# Mutating a nanobody against a Methanobrevibacter ParA protein

Our target is a ParA family protein from Methanobrevibacter sp., possibly just one domain of it: MRKKCVIFAQKIRTGEDTMKTVLIANQKGGVGKTLIADELCFSLERDKIPFNFYDLDNQGSAIHETTEDPDAVIQVVDTAGELTVRLTGWIEEADFIIVPTMMSNRDLAPLERMIGILQPWIDKGKPVLFVFNRWDRFNVTKEFISYFNKCYPDLKTAILSNTTAFNQAGAAGISIHEFQPSNIGCKQIEHIYSTVKYELNLKDWRLS

Our starting binder is a nanobody of 112 residues: EVQLVESGGGLVQAGGSLRLSCVASGIDIGYINMAWYRQPPGNERDWVATIYPRGTIYADSVKGRFTVSRDNAKNTLYLQMNSLEPEDTATYYCWDLLDDIWGQGTLVTVSS

Predicted starting complex, target first:
Amino acid sequence: MRKKCVIFAQKIRTGEDTMKTVLIANQKGGVGKTLIADELCFSLERDKIPFNFYDLDNQGSAIHETTEDPDAVIQVVDTAGELTVRLTGWIEEADFIIVPTMMSNRDLAPLERMIGILQPWIDKGKPVLFVFNRWDRFNVTKEFISYFNKCYPDLKTAILSNTTAFNQAGAAGISIHEFQPSNIGCKQIEHIYSTVKYELNLKDWRLS
Amino acid sequence: EVQLVESGGGLVQAGGSLRLSCVASGIDIGYINMAWYRQPPGNERDWVATIYPRGTIYADSVKGRFTVSRDNAKNTLYLQMNSLEPEDTATYYCWDLLDDIWGQGTLVTVSS
């Protein structure tokens, strides 16, 4: 019964100008796409913003299942992460793109290739947020982020700490905010979510 | 050691303006993300704005009234607050997201 969500999401988006699409994409696996997708969905739930979620990764690790709300004003799409013609189509149709990445020595070249793929859309003003998942080596990660910001000053960034609280919240099927409200990960998710809301001009039911 | 020091708070009447400063030491704010948060009396800290190396985003409640800027030569982040309302009464904090460092805050009180 589940048809390919790529085609379905594209049809929904092109039919109504009020629906916004957040795409979570990277060619490299294991970089935190599903974590970010779930925490964004929890953030939308806390704000009582109706949304659709599409889990195209097929790994079954997300807390949220593919779901649709007839009143949805935003959809969150967790991609398979492969560079394909379908990924290019998703990039073109997205209103906001989140690119999760790690900060090891082995992540820089894949990240720069992803920047190269995205550059034509970034040049046209498409919002893209690069989310750096942290390693335990703070000096290396600070140097990585500082280097990135110098080389790409027009690209927006965010960070997620390598805290066990994210994994523990995921195992419990709840948000990090519910699991450990004092954890820095909560503020980091709030920062990512605030960036999405700003760029999409999304209603904030908590603030109204 | 990274330190952030907020200043410029005070008592102001509704409709008035204030400019807050956040002086940083131990880090170059020109290449990192910084944020302003506020904590109304008896409440949790609320996000106000985030500034990137280029560009700034704002909470809906302050958009159009508040402006964030930075002076890289002075390593200082600013929050210009205009058209202040009693609901803006709070202790205002700057935040270095990378190091998870907060300043001690500066109190803004807006009287009706």

We number sequentially along each chain, with no antibody numbering scheme. Every structure and effect on binding here comes from computational prediction rather than laboratory testing.

The site spans two target helices and the strand and loops between them. The nanobody's CDR1 hydrogen-bonds to target N149 and T157. CDR2 covers target P153, D154, K156, H191 and T195, while CDR3 reaches target K142, I159, I184 and K187. Each design mutates the current lead, the best binder so far.

## D99N

After D99N, the binder is predicted to show a large gain in affinity over the starting design. In CDR3, D99 forms a salt bridge with target K142. Asparagine keeps the shape, drops the charge and hydrogen-bonds to the same lysine, while binder L98 gains packing on target I145. A neutral partner may let the loop settle better against that hydrophobic surface. We keep N99.

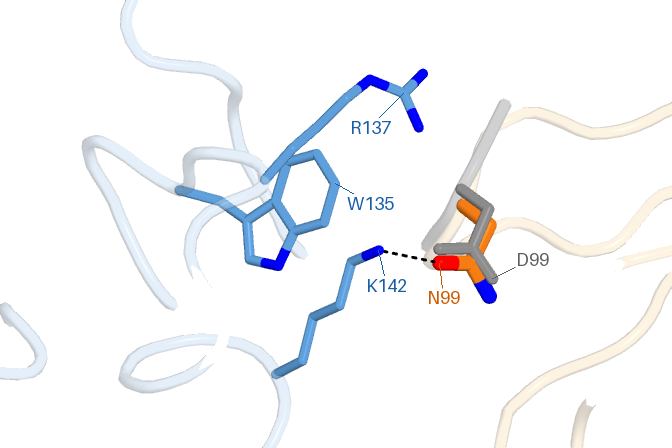
D99N near target W135, R137 and K142, with the old side chain gray, the new one orange and target residues blue. In every panel, a dashed line is a polar contact in that particular model; the description keeps to bonds found in a majority of the models.

## N33P

N33P makes predicted binding far weaker. In CDR1, N33 hydrogen-bonds to target T157, including its backbone. With proline, no reliable bound arrangement emerges. Proline cannot supply those bonds and also constrains the binder's backbone, so either effect could be responsible. N33 stays.

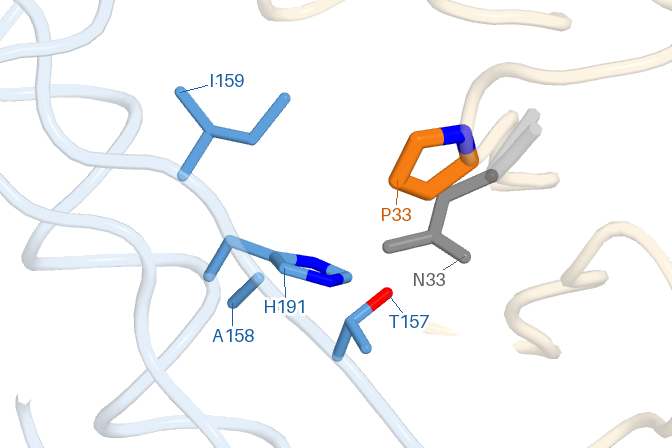
N33P near target T157, A158, I159 and H191.

## G55S

Adding G55S should make binding tighter. This CDR2 glycine has no consistent target contact, and serine only brushes target K156. Elsewhere, binder W102 gains packing on target K187. So slight a local contact explains little, though serine may steady the loop. S55 joins N99 in the current lead.

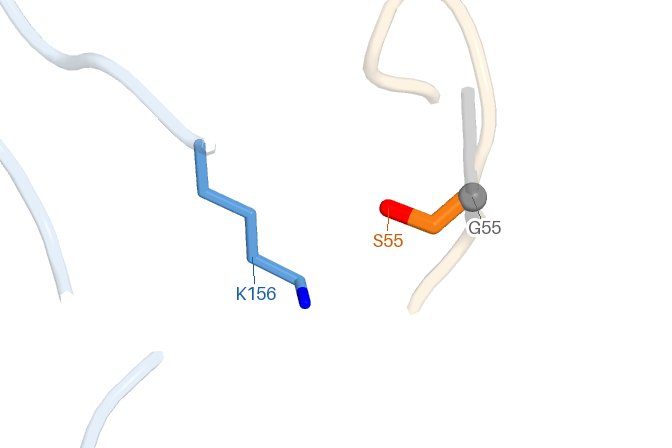
G55S beside target K156.

## I57M

After I57M, we expect a large loss in affinity relative to the current lead. I57, in CDR2, rests against target T195 and Y198. Methionine keeps both and reaches target K156. But binder Y52, while gaining contact with target T157, loses its hydrogen bonds to target H191 and T195, and binder W102 leaves target K187. The longer side chain seems to unsettle its neighbours, so we retain I57.

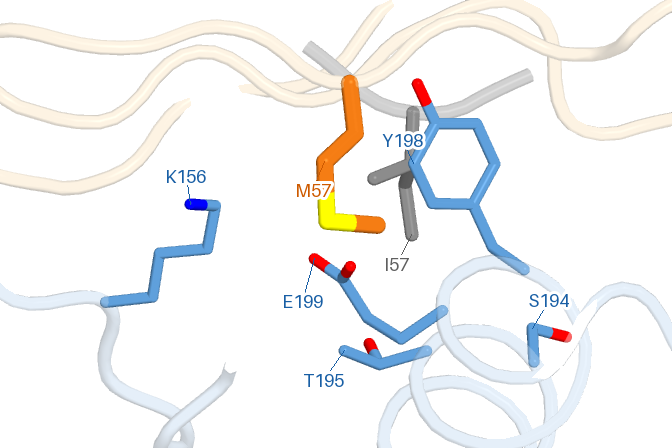
I57M near target K156, T195 and Y198.

## R54H

R54H makes predicted binding essentially no different. In CDR2, R54 lies against target P153 and forms a salt bridge with target D154. Histidine packs against both and hydrogen-bonds to D154, apparently a fair substitute for the charge pair. Without a gain, R54 stays.

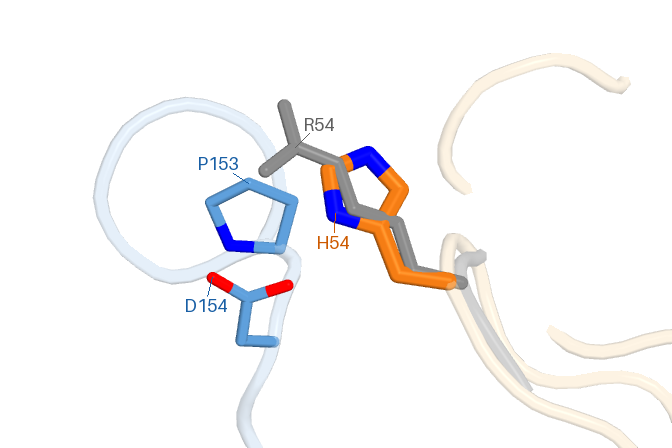
R54H beside target P153 and D154.

## R54Y and L97S

Adding R54Y and L97S should make binding much weaker. Tyrosine removes the salt bridge to target D154, while serine shortens the CDR3 leucine that lies against target H191. The pair yields no dependable model of the complex. We cannot divide the blame between them, and we keep neither.

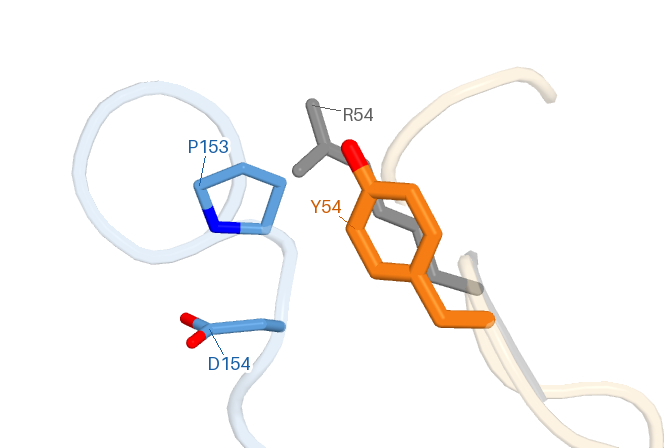
R54Y beside target P153 and D154.

## Y31F and Y52D

After Y31F and Y52D, the binder is predicted to lose a great deal of affinity. Y31, in CDR1, touches target N149 and makes a backbone hydrogen bond to it, which phenylalanine could in principle preserve. Y52, in CDR2, packs on target K156 and H191 and hydrogen-bonds to H191 and T195. The mutant cannot be placed with confidence. Replacing that ring with a short acid is the more drastic change, but neither mutation is tested alone. Both are dropped.

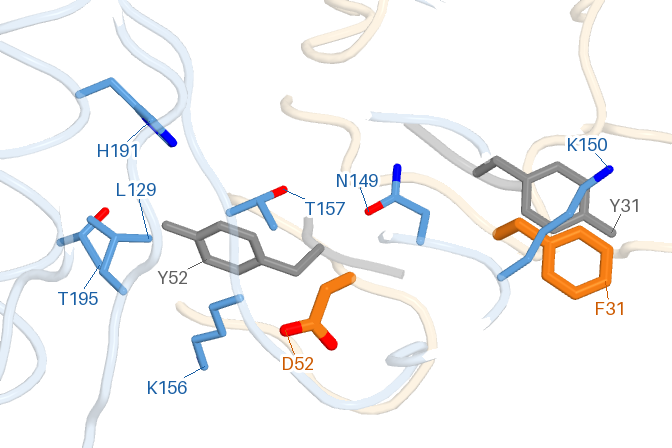
Y31F and Y52D near target N149, K156, H191 and T195.

## N33L and I57F

N33L with I57F makes modelled binding far weaker. Leucine cannot make the side-chain hydrogen bonds that N33 offers target T157, and phenylalanine puts a broad ring against target T195 and Y198. No convincing complex results. Lost polar contacts, crowding or both could be the cause, and the current lead stands.

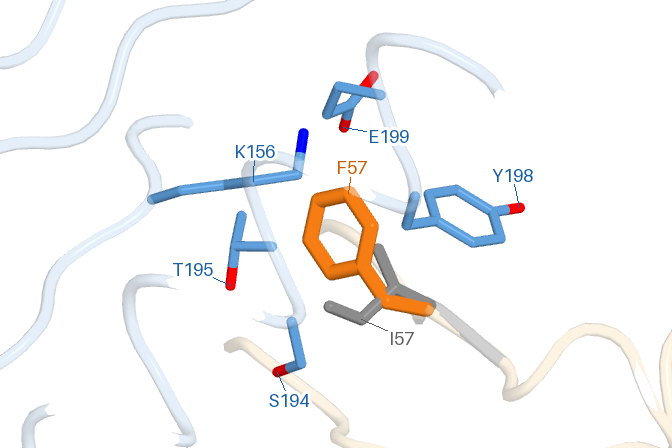
I57F, laid onto the earlier design's pose, near target K156, T195 and Y198.

## S55I

Adding S55I should make binding weaker. Where serine grazes target K156, isoleucine packs against it, so more contact is no guarantee of a better design. The contacts do not explain the loss, though a bulky, branched residue may suit this loop poorly. We keep serine.

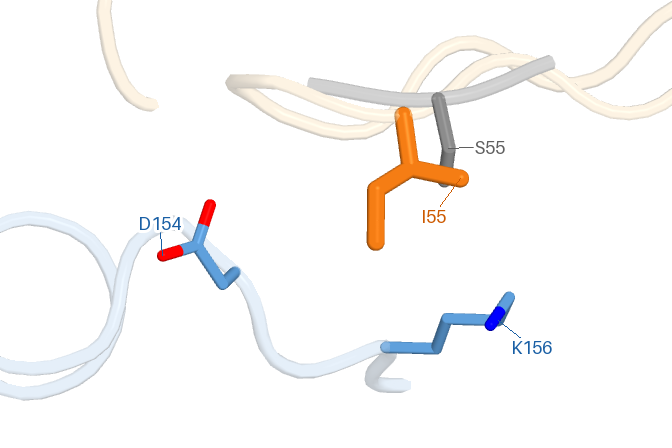
S55I near target D154 and K156.

## T50N and Y52W

After T50N and Y52W, we expect a gain in affinity over the current lead. Both sit in CDR2. Like threonine, N50 packs on target H191, but its amide adds hydrogen bonds to target S194 and T195. W52 gives up tyrosine's hydrogen bonds to H191 and T195, spreads across target K156, T157, H191 and T195, and hydrogen-bonds to the T157 backbone. Binder N33 also gains a bond to target N149.

The two seem to share the work, with asparagine bonding to the helix and tryptophan to the strand. The credit belongs to the pair, and both carry forward.

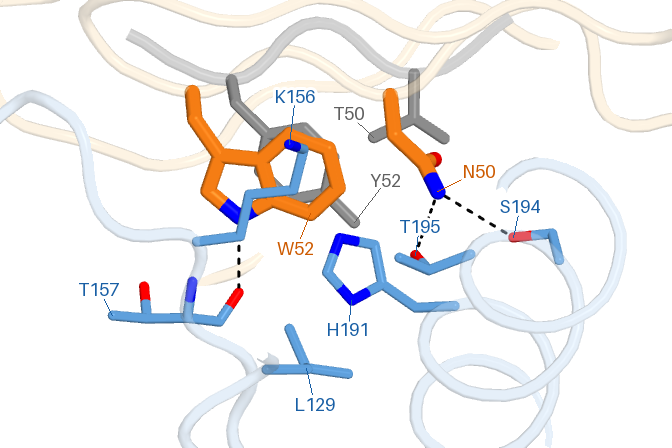
T50N and Y52W near target K156, T157, H191, S194 and T195.

## I57T and Y58F

I57T with Y58F leaves predicted binding about the same. In CDR2, T57 keeps isoleucine's contact with target Y198 but loses T195. Position 58 only skims Y198 with either ring. Threonine is compact and branched near the backbone, like isoleucine, which may explain the tolerance. We adopt neither mutation.

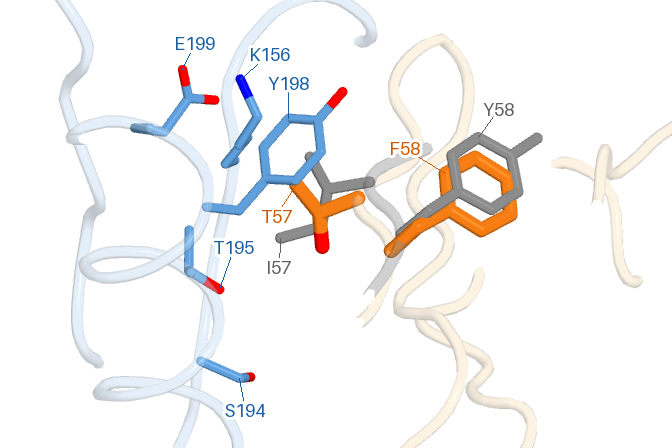
I57T and Y58F near target T195 and Y198.

## W52F

Adding W52F should make binding weaker. Phenylalanine still meets target K156 and H191, but loses the packing on T157 and T195 and the bond to the T157 backbone. Binder D60 also ends up near target D204, a like charge. Tryptophan's breadth and ring NH both plausibly matter, and W52 stays.

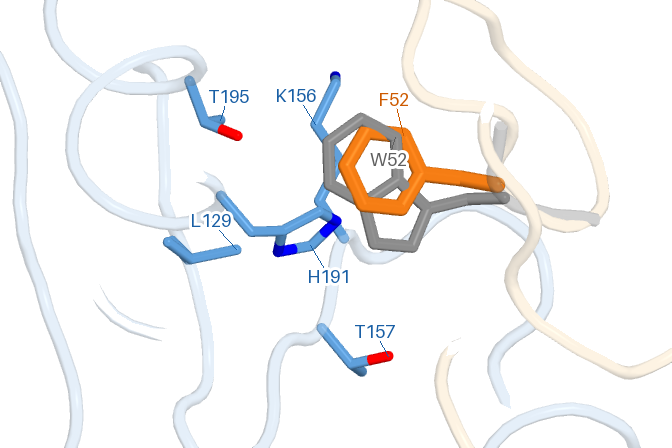
W52F near target K156, T157, H191 and T195.

## P53Y

After P53Y, the binder is expected to show a large loss in affinity. P53, in CDR2, nestles against target N149 and P153. With tyrosine, the binder finds no trustworthy placement. The larger ring may not fit, or the loop may need proline's rigidity. We retain P53.

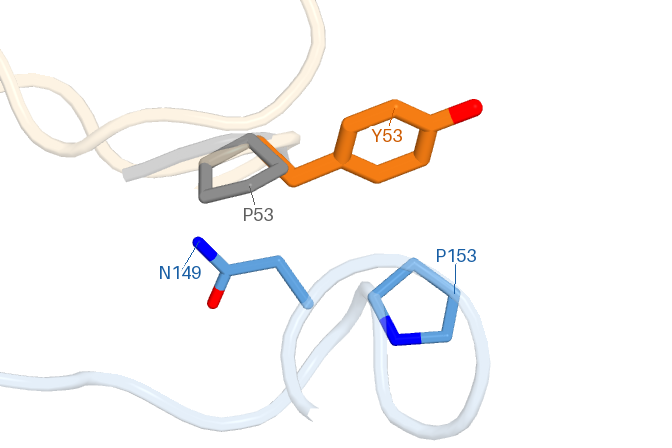
P53Y beside target N149 and P153.

## N33Y and P53L

N33Y with P53L makes predicted binding far weaker. Tyrosine replaces the small amide that bonds to target N149 and T157, while leucine replaces the proline against target N149 and P153. The bound arrangement becomes uncertain. This fits the earlier losses at both positions, although we cannot separate these two mutations. Neither is kept.

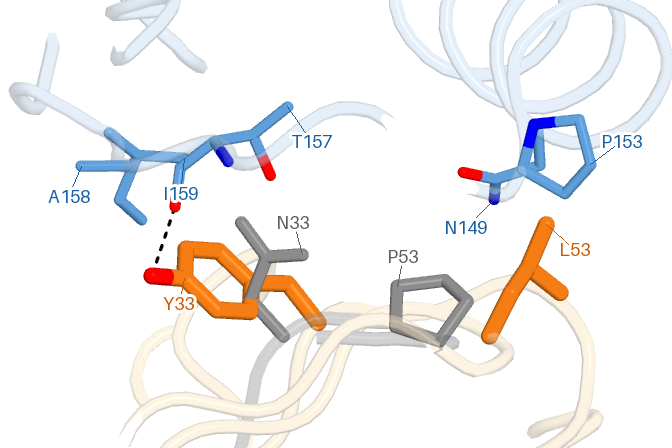
N33Y and P53L near target N149, P153 and T157.

## I32H

Adding I32H should make binding much the same. In CDR1, I32 just brushes target N149, and histidine lightly touches target S146 as well. Neither side chain engages closely, which probably explains the indifference. I32 stays.

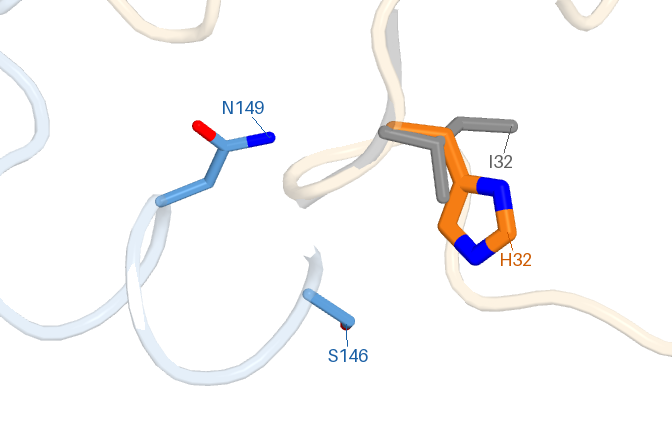
I32H near target S146 and N149.

## I57F

After I57F alone, we expect a large loss in affinity relative to the current lead. Isoleucine's fit against target T195 and Y198 gives way to a complex that cannot be modelled reliably. This time N33 is intact, so the ring by itself is enough. Together with methionine and threonine, this suggests limited room at position 57. We keep isoleucine.

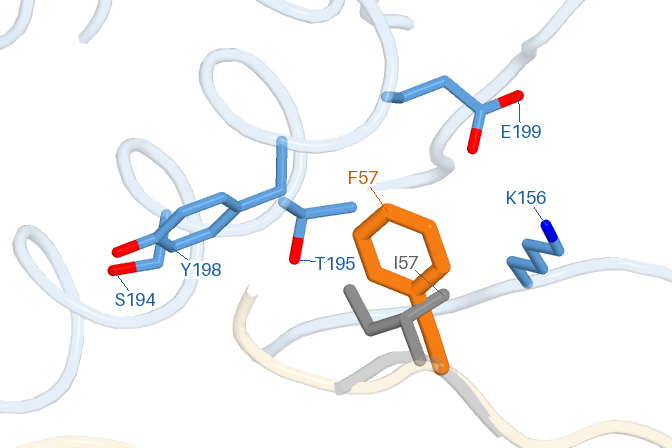
I57F near target K156, T195 and Y198.

## What this target wants

The best design carries T50N, Y52W, G55S and D99N. It is predicted to bind far better than the start, with a confidently modelled interface.

Its sequence is: EVQLVESGGGLVQAGGSLRLSCVASGIDIGYINMAWYRQPPGNERDWVANIWPRSTIYADSVKGRFTVSRDNAKNTLYLQMNSLEPEDTATYYCWDLLNDIWGQGTLVTVSS

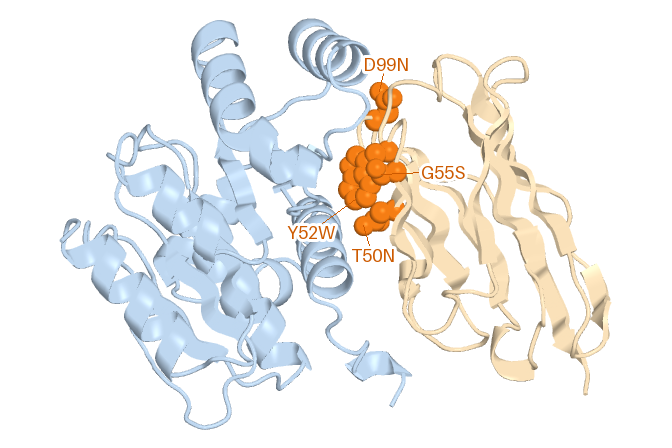
The final complex, with the target pale blue, the binder pale orange and side chains that differ from the start as orange spheres.

The predictions favor a core of well-placed hydrogen bonds. Binder N33 offers a small amide to target N149 and T157, and every design replacing it fares far worse. Beside it, they favor N50 bonding to target S194 and T195, paired with W52, whose broad ring covers target H191 and bonds to the T157 backbone.

Around that core, they favor proline at binder position 53, arginine or histidine at 54 facing target D154, serine at 55, and a compact, branched residue at 57. In CDR3, neutral N99 is preferred to aspartate opposite target K142. Binder W95, L97 and L98 supply packing around target K187, H191 and I159, though none is tested alone.

The predictions argue against phenylalanine at 52, tyrosine at 53, isoleucine at 55, and long or aromatic side chains at 57. Lightly engaged positions 32 and 58 accept the changes tried, with no predicted gain.